Mutating an antibody Fv against a polyketide cyclase

The starting design is a 226-residue antibody Fv, modelled against a polyketide cyclase from Actinomycetes. All structures and changes in binding described here are computed predictions, not measurements.

Target: MTVLHTTFTLERTYPAAPERVFAAWSDPAAKARWFVPDGTHGLDFRVGGTETVDARGPDGTMLSVVSTYHDIVPDQRIVYSTTLSGGQALATVSVTTVELQEEGEGTRLVLTEQGTFLDGAEKPEWREQGTGDWLDRLGDALK

Starting design: VH: QVQLVQSGAEVKKPGASVKVSCKAFGYTFTDSLIHWVRQAPGQGLEWVGWIDPDDGETNYAQKFQGRVTMTRDTSISTAYMELSRLRSDDTAVYYCARLASFTSDKTIWGQGTMVTVSS VL: DIQMTQSPSSVSASVGDRVTIACRASESFFSFFNWYQQRPGKAPQLLIYAADNLASGVPSRFSGSGSGTDFTLTINSLQPEDFATYYCQQYRFDTATFGGGTKLEIK

The predicted pose of the binder on its target:
């Protein structure tokens, strides 16, 4: 049994105003397209609301990502916590902060995540890389 | 012992259908997906799709949509893959399998079923 | 659909050699990478799951590494039984994709 704790920060610049970047997060149809193109996605974007992603893993076990939104400042900041589970086994718990700052005609996005990784079910390196790929897909969607 | 046992080789003409069976032994049939993977002679592995034996839900590779049907009979712990409108390039060994997950290396492959499509 | 590029398609090597096989996927989020060995006339057998975990009973001369979209299988000190075809495989959400395969032949 193992427990690992991590923190990482990722930064991206997008050629879209903060309002448009924020809308890509806040609108369920928009977010589903770039965040989870292949899975089942639900989003209740409000403080106290939840976001869910479900997919059937290779053995039939449901892979489930559940986020809860704790703080939302329109066009500026989003804070949420997330669990990743396979079946009934918890793999990861994390807290994520997304900050948007106007930069010229575009946006500088800074994502900071702190995570607790249980029993090697998910590796921190995979989470950081996957989050980076995810932010790159957001960039593609804003073009 | 845990195994998947498949039906025997088939020879078919173009335009026909084939149905391959896969019987599970040694584990609870409804606890895991059954994947179907084929391999043409001298070629690589190609995923066809999966069936969830618990509820019968399926997911097929886009290439096989409209030509493949996967079913199961839980009373005899058996999965089936039917491929219709056969072409010569469907000639392959068809495997059923349980694949690894991020938390489990438990895999089982059937022995394979050779399906030959020739005129 | 995920695209998988596996290289090289074949390699000739001698017993005792070190061989590295590469796979690249077009997408990485919520995915699992596995490596399989297939001997002629046999079903594939799992070598590596979740990128770098050895499957039960697999010798330690096999190792997997990589992250994101780039993955490698390394065989240290090749043995006669290692001459086979190797496949990478990605499972992403609810679909699987195999690489094109690498045939490892005796030099």

Antibody residues carry H: for the heavy chain or L: for the light, and residues without a prefix belong to the target. Numbering is sequential along each chain and follows no antibody scheme.

The heavy chain sits over a turn between target strands, from Arg56 to Gly60. H:Leu33 lies along it, while H:Trp50 rests against Arg56 and H:Asp52, H:Asp55 and H:Glu57 pair with that arginine's charge. The light chain holds the same turn through L:Tyr91, and its CDR-L1 reaches a hydrophobic patch that includes Phe35, Val65 and Leu84. Each variant is compared with the incumbent, the best design so far.

Variant 1 combines H:p.Trp50Gln, H:p.Asp52Glu and L:p.Phe29Leu. The original heavy-chain residues both engage Arg56, and L:Phe29 touches Phe35 and Gly130. The variant ranks far lower. It cannot be placed reliably on the target, so its contacts are unknown. Disturbing the surroundings of Arg56 is a plausible cause, but no mutation is isolated.

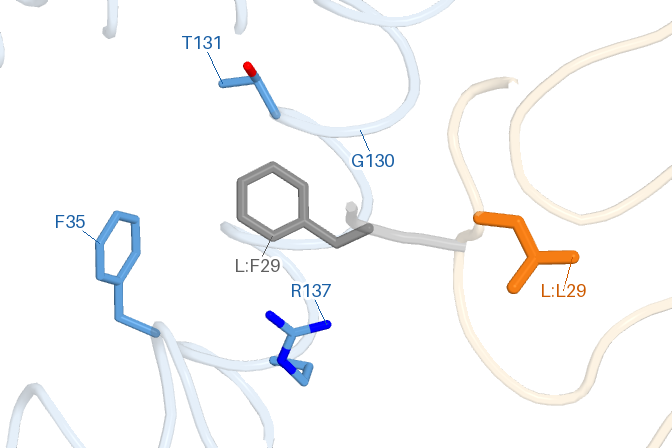
L:p.Phe29Leu is overlaid on the earlier pose near Phe35, Gly130 and Arg137, with the old side chain gray, the new one orange and target residues blue. Dashes in these pictures mark polar contacts in a single prediction; the description keeps to bonds found in a majority of the models.

Variant 2 carries H:p.Leu33Phe, H:p.Ala100Val and L:p.Phe32Leu. H:Leu33 covers Arg56, Pro58, Asp59 and Gly60, H:Ala100 grazes Pro58, and L:Phe32 meets Pro58 and Leu63. The set is predicted to be tolerated, with no gain, so the incumbent stays. H:Phe33 keeps most of the turn and makes a backbone hydrogen bond with Asp59, while H:Val100 and L:Leu32 only brush Pro58. Small gains and losses may cancel.

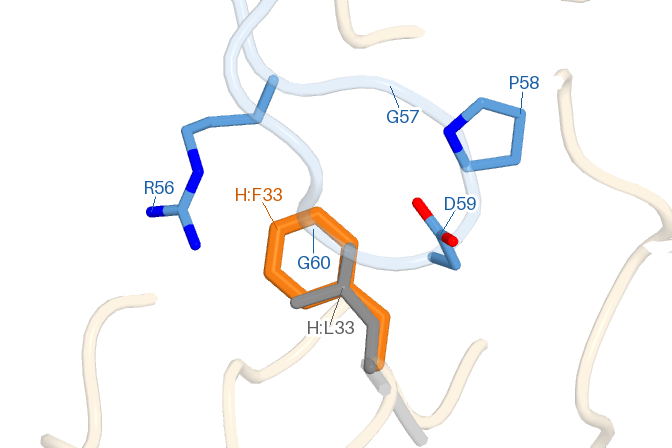
H:p.Leu33Phe is shown beside target residues Arg56 to Gly60.

Variant 3 makes one mutation, L:p.Phe30Leu, where the ring lies against Val65 and Leu84. It ranks higher and becomes the incumbent. The leucine touches Val65 and gains no new partner, so the contacts alone do not explain the result. A smaller, flexible hydrophobic side chain may settle more easily against these strands.

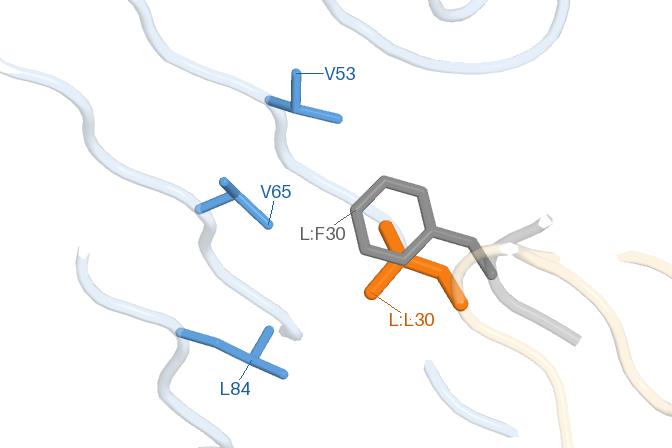
L:p.Phe30Leu is shown with Val53, Val65 and Leu84.

Variant 4 brings together H:p.Ser32Tyr, H:p.Trp50Asn and L:p.Tyr91Gln. H:Ser32 scarcely reaches Asp59, H:Trp50 rests on Arg56, and L:Tyr91 lies over Gly57 and Pro58 while hydrogen-bonding to the backbone of Arg56 and Gly57. The combination is predicted to be severely damaging, and no dependable arrangement emerges. Small amides probably cannot replace the broad aromatic surfaces around the turn, although the added tyrosine could also be responsible.

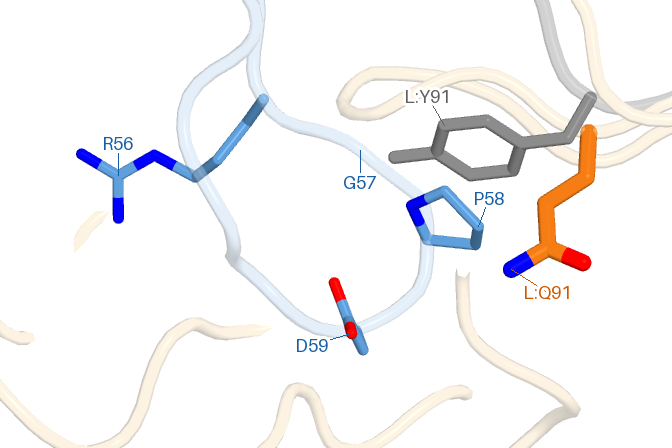
L:p.Tyr91Gln is overlaid on the earlier pose beside Arg56 to Asp59.

Variant 5 pairs H:p.Ser101Tyr with L:p.Ser28Arg. The heavy-chain serine sits against Asp59, and the light-chain serine hydrogen-bonds to Asp133. This variant ranks far below the incumbent, and its position on the target is uncertain. Both mutations add considerable bulk, so crowding at either site is possible.

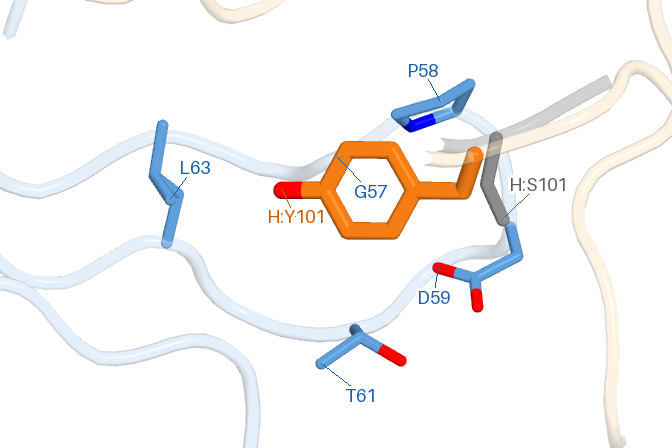
H:p.Ser101Tyr is shown near Pro58, Asp59, Thr61 and Leu63.

In variant 6, H:p.Trp50Asp replaces the ring against Arg56, and L:p.Ser28Lys replaces the serine bonded to Asp133. The pair is predicted to be highly damaging and yields no trustworthy model of the complex. Aspartate might seem a natural partner for arginine, but it offers no flat face to lie against. Every variant lacking H:Trp50 has fallen sharply, which suggests that the ring matters, though other mutations always accompany its loss.

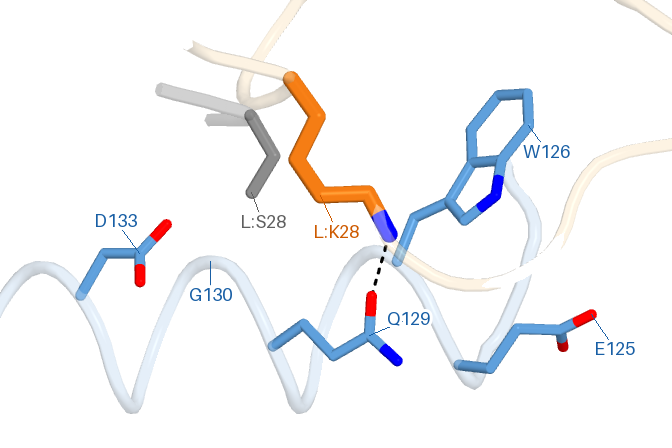
L:p.Ser28Lys is shown near Trp126, Gln129, Gly130 and Asp133.

Variant 7 is L:p.Phe29Trp alone, at a residue that in the incumbent only skims Val36. It ranks about level and is not kept. The larger ring reaches Phe35, Val65 and Trp134, so there appears to be room for it, but added contact does not by itself raise a design's rank.

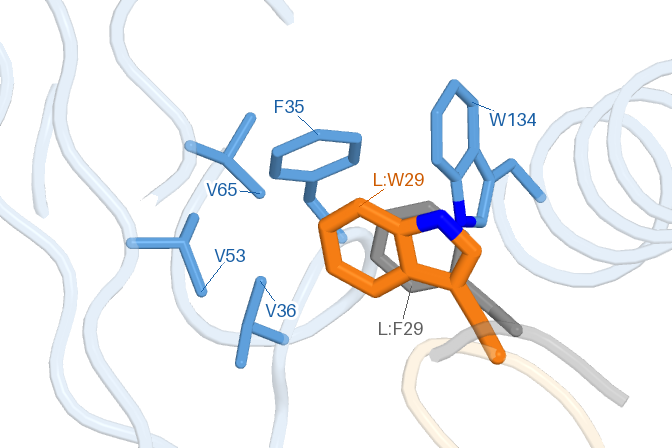
L:p.Phe29Trp is shown among Phe35, Val36, Val65 and Trp134.

Variant 8 joins H:p.Leu33Ala to H:p.Asp105Thr. H:Leu33 spans the turn and shares a backbone hydrogen bond with Asp59, whereas H:Asp105 has no consistent target partner. The variant ranks much lower, with no reliable placement. Alanine probably leaves the turn poorly covered, though losing H:Asp105 could also alter the shape of CDR-H3.

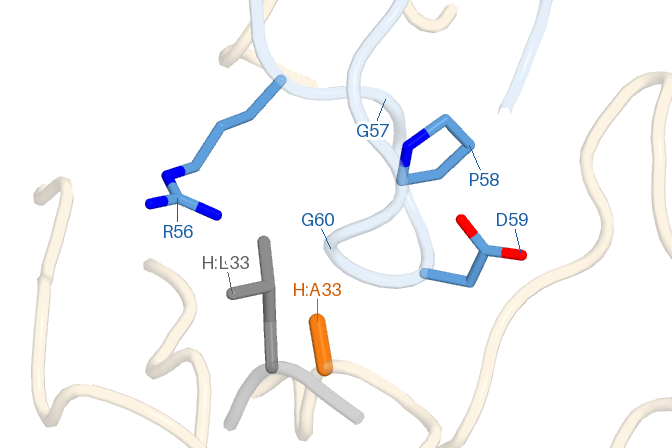
H:p.Leu33Ala is shown against Arg56 to Gly60.

Variant 9 contains H:p.Leu33Val, L:p.Ser28Tyr and L:p.Asp52Glu. The original residues respectively cover the turn, bond to Asp133 and form a salt bridge with Lys123. Together the mutations are predicted to be damaging. L:Glu52 keeps the salt bridge, and L:Tyr28 lies along the helix at Trp126, Gln129 and Gly130, but H:Val33 no longer reaches Arg56 or Pro58. That shorter reach may outweigh the new helix contacts, in keeping with variant 8.

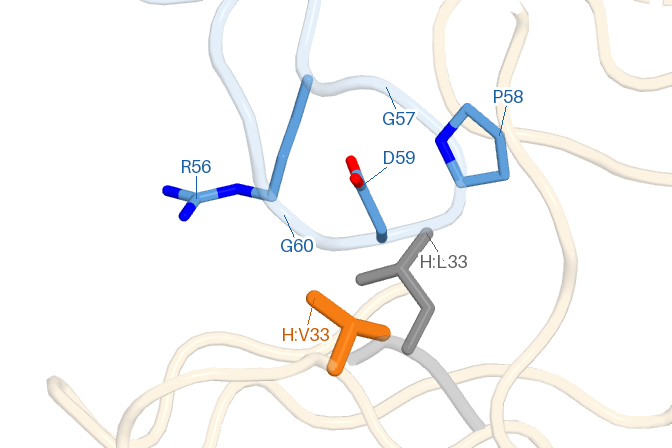
H:p.Leu33Val is shown alongside Arg56 to Gly60.

Variant 10 makes only L:p.Ser28Arg, again at the serine bonded to Asp133. It is predicted to be tolerated, and the incumbent is unchanged. The arginine gives up the hydrogen bond and leans on Trp126, so that bond seems replaceable. By inference, the fall in variant 5 comes from H:p.Ser101Tyr or from the pairing.

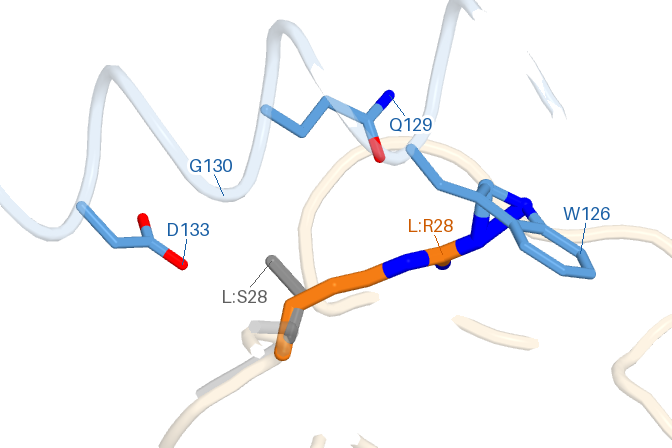
L:p.Ser28Arg is shown with Trp126, Gln129, Gly130 and Asp133.

Variant 11 combines H:p.Ala100Pro, H:p.Phe102Trp and L:p.Asn53Lys. Beforehand, H:Ala100 grazes Pro58, H:Phe102 touches Ala121, and L:Asn53 makes no lasting contact. The set is predicted to be advantageous, and all three mutations pass into the new incumbent. H:Trp102 spans Leu84, Ala121 and Trp126, L:Lys53 hydrogen-bonds to the backbone of Gly120, and H:Pro100 still only grazes Pro58. The indole may fill the hydrophobic space better while proline stiffens its loop, but the contributions cannot be separated here.

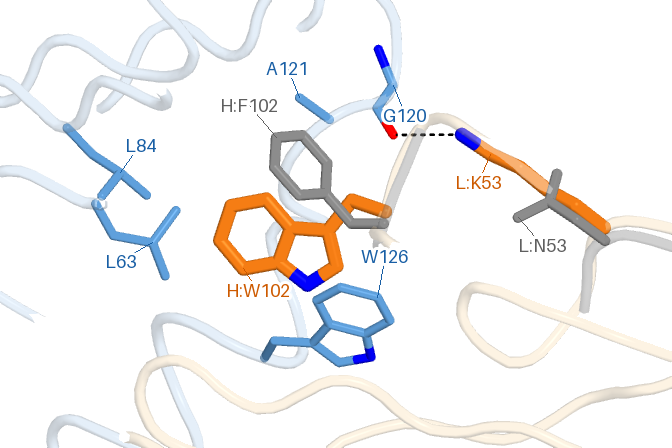
H:p.Phe102Trp and L:p.Asn53Lys are shown with Leu63, Leu84, Gly120, Ala121 and Trp126.

Variant 12 applies the reversions H:p.Pro100Ala and H:p.Trp102Phe, changing the proline near Pro58 and the indole against Leu84, Ala121 and Trp126. It ranks lower. H:Phe102 meets Leu63, Gly86 and Ala121 but misses Leu84 and Trp126, and the unchanged L:Lys53 loses its bond to Gly120. The heavy-chain pair therefore appears to contribute, although either residue could account for the effect.

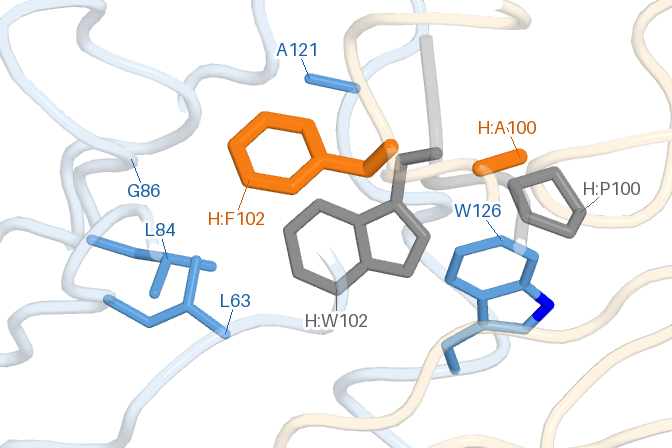
H:p.Trp102Phe and H:p.Pro100Ala are shown with Leu63, Leu84, Gly86, Ala121 and Trp126.

Variant 13 couples L:p.Phe29Trp with L:p.Thr95Ile. L:Phe29 now rests on Val36 and Trp134, while L:Thr95 has no regular contact with the target. The variant ranks higher, and both mutations are carried forward. L:Trp29 adds Val65 and a hydrogen bond to Glu122, and L:Asp94 takes over from H:Asp52 in a salt bridge with Arg56. L:Ile95 finds no steady partner. Since the tryptophan alone makes no clear difference in variant 7, the gain may reflect its changed surroundings, an indirect effect of isoleucine on CDR-L3, or both.

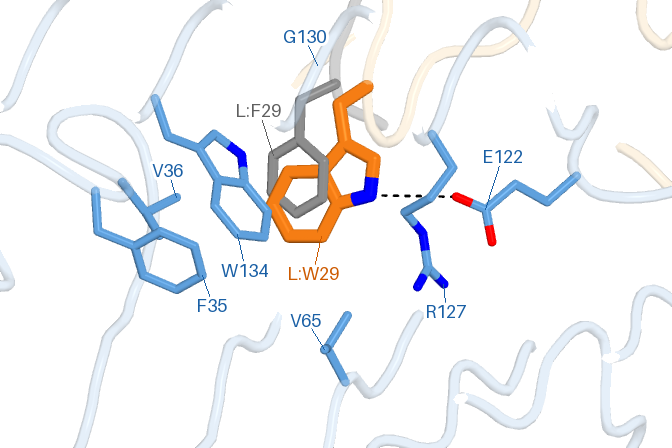
L:p.Phe29Trp is shown with Val36, Val65, Glu122 and Trp134.

Variant 14 introduces H:p.Ser32Arg, at a serine just within reach of Asp59, and H:p.Glu57Asp, at a glutamate paired with Arg56. It ranks about the same and is not adopted. H:Arg32 lies against Asp59, H:Asp57 preserves the salt bridge, and Arg56 trades L:Asp94 for H:Asp52. The arginine seems able to accept several arrangements of nearby acids.

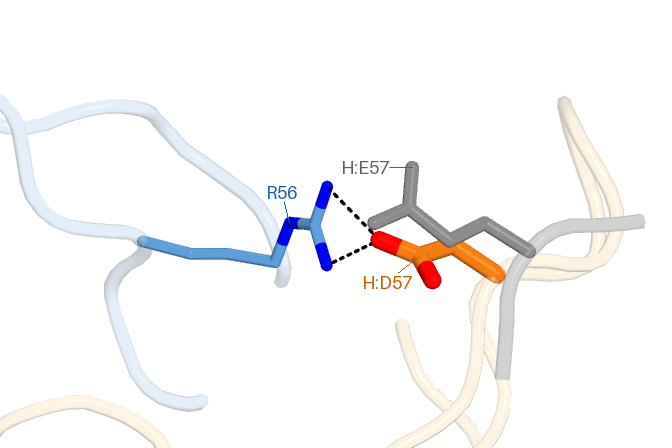
H:p.Glu57Asp is shown beside Arg56.

Variant 15 makes the reversions H:p.Trp102Phe and L:p.Leu30Phe. In the incumbent, H:Trp102 covers Leu63, Leu84, Gly86 and Ala121, and L:Leu30 touches Leu63, Val65 and Leu84. The pair is predicted to be strongly damaging. H:Phe102 loses Leu84 and Gly86, and although L:Phe30 keeps the leucine's partners, neighbouring L:Trp29 loses Val65 and its bond to Glu122. The mutated positions share one patch, so less bulk on one side and more on the other may upset their joint fit.

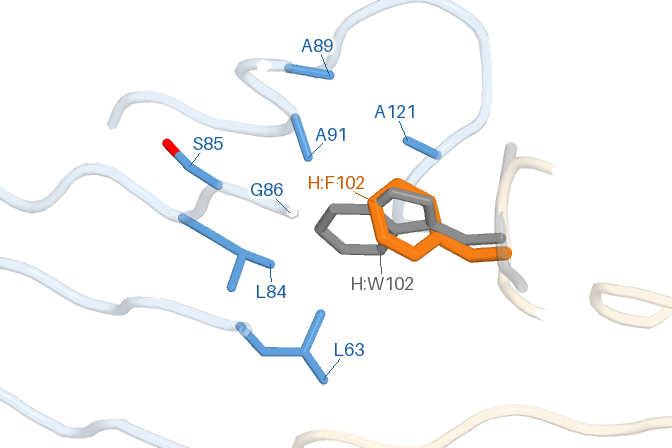
H:p.Trp102Phe is shown with Leu63, Leu84, Gly86 and Ala121.

The best design overall is variant 13, which ranks far higher than the start and has a confidently predicted interface. It carries H:p.Ala100Pro, H:p.Phe102Trp, L:p.Phe29Trp, L:p.Phe30Leu, L:p.Asn53Lys and L:p.Thr95Ile.

Final design: VH: QVQLVQSGAEVKKPGASVKVSCKAFGYTFTDSLIHWVRQAPGQGLEWVGWIDPDDGETNYAQKFQGRVTMTRDTSISTAYMELSRLRSDDTAVYYCARLPSWTSDKTIWGQGTMVTVSS VL: DIQMTQSPSSVSASVGDRVTIACRASESWLSFFNWYQQRPGKAPQLLIYAADKLASGVPSRFSGSGSGTDFTLTINSLQPEDFATYYCQQYRFDIATFGGGTKLEIK

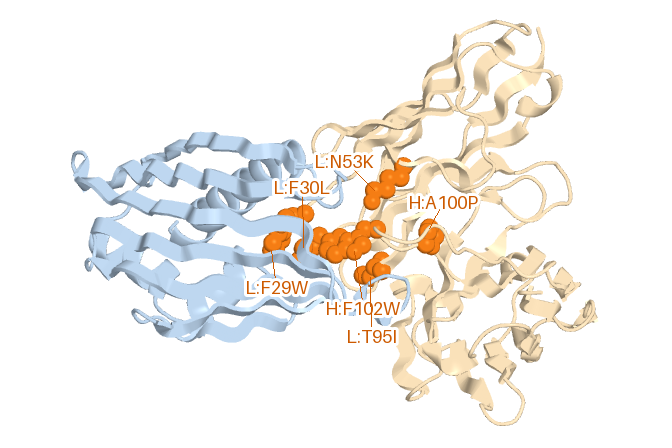
The whole final complex is shown with the target pale blue, the binder pale orange and the side chains that differ from the start as orange spheres.

The predictions favor a binder that encloses the turn from Arg56 to Gly60. That means a hydrophobic side chain at least as large as H:Leu33, aromatic rings at H:Trp50 and L:Tyr91, and acids such as H:Glu57 and L:Asp94 around Arg56. On the hydrophobic strands bearing Leu63, Val65 and Leu84, they favor a matched fit, with compact L:Leu30 and broad H:Trp102, the latter accompanied by H:Pro100. L:Trp29 extends this packing toward Val36 and Trp134, while L:Asp52 and L:Arg92 complement the charges of Lys123 and Asp38. Of the retained mutations, only L:p.Phe30Leu is shown to raise the rank on its own.

The predictions argue against shortening H:Leu33, replacing the aromatics around the turn with small polar residues, putting a bulky ring in place of H:Ser101, or returning H:Trp102 and L:Leu30 to phenylalanine. Most of these cautions rest on combined mutations, so they are firmer for the combinations than for any single position.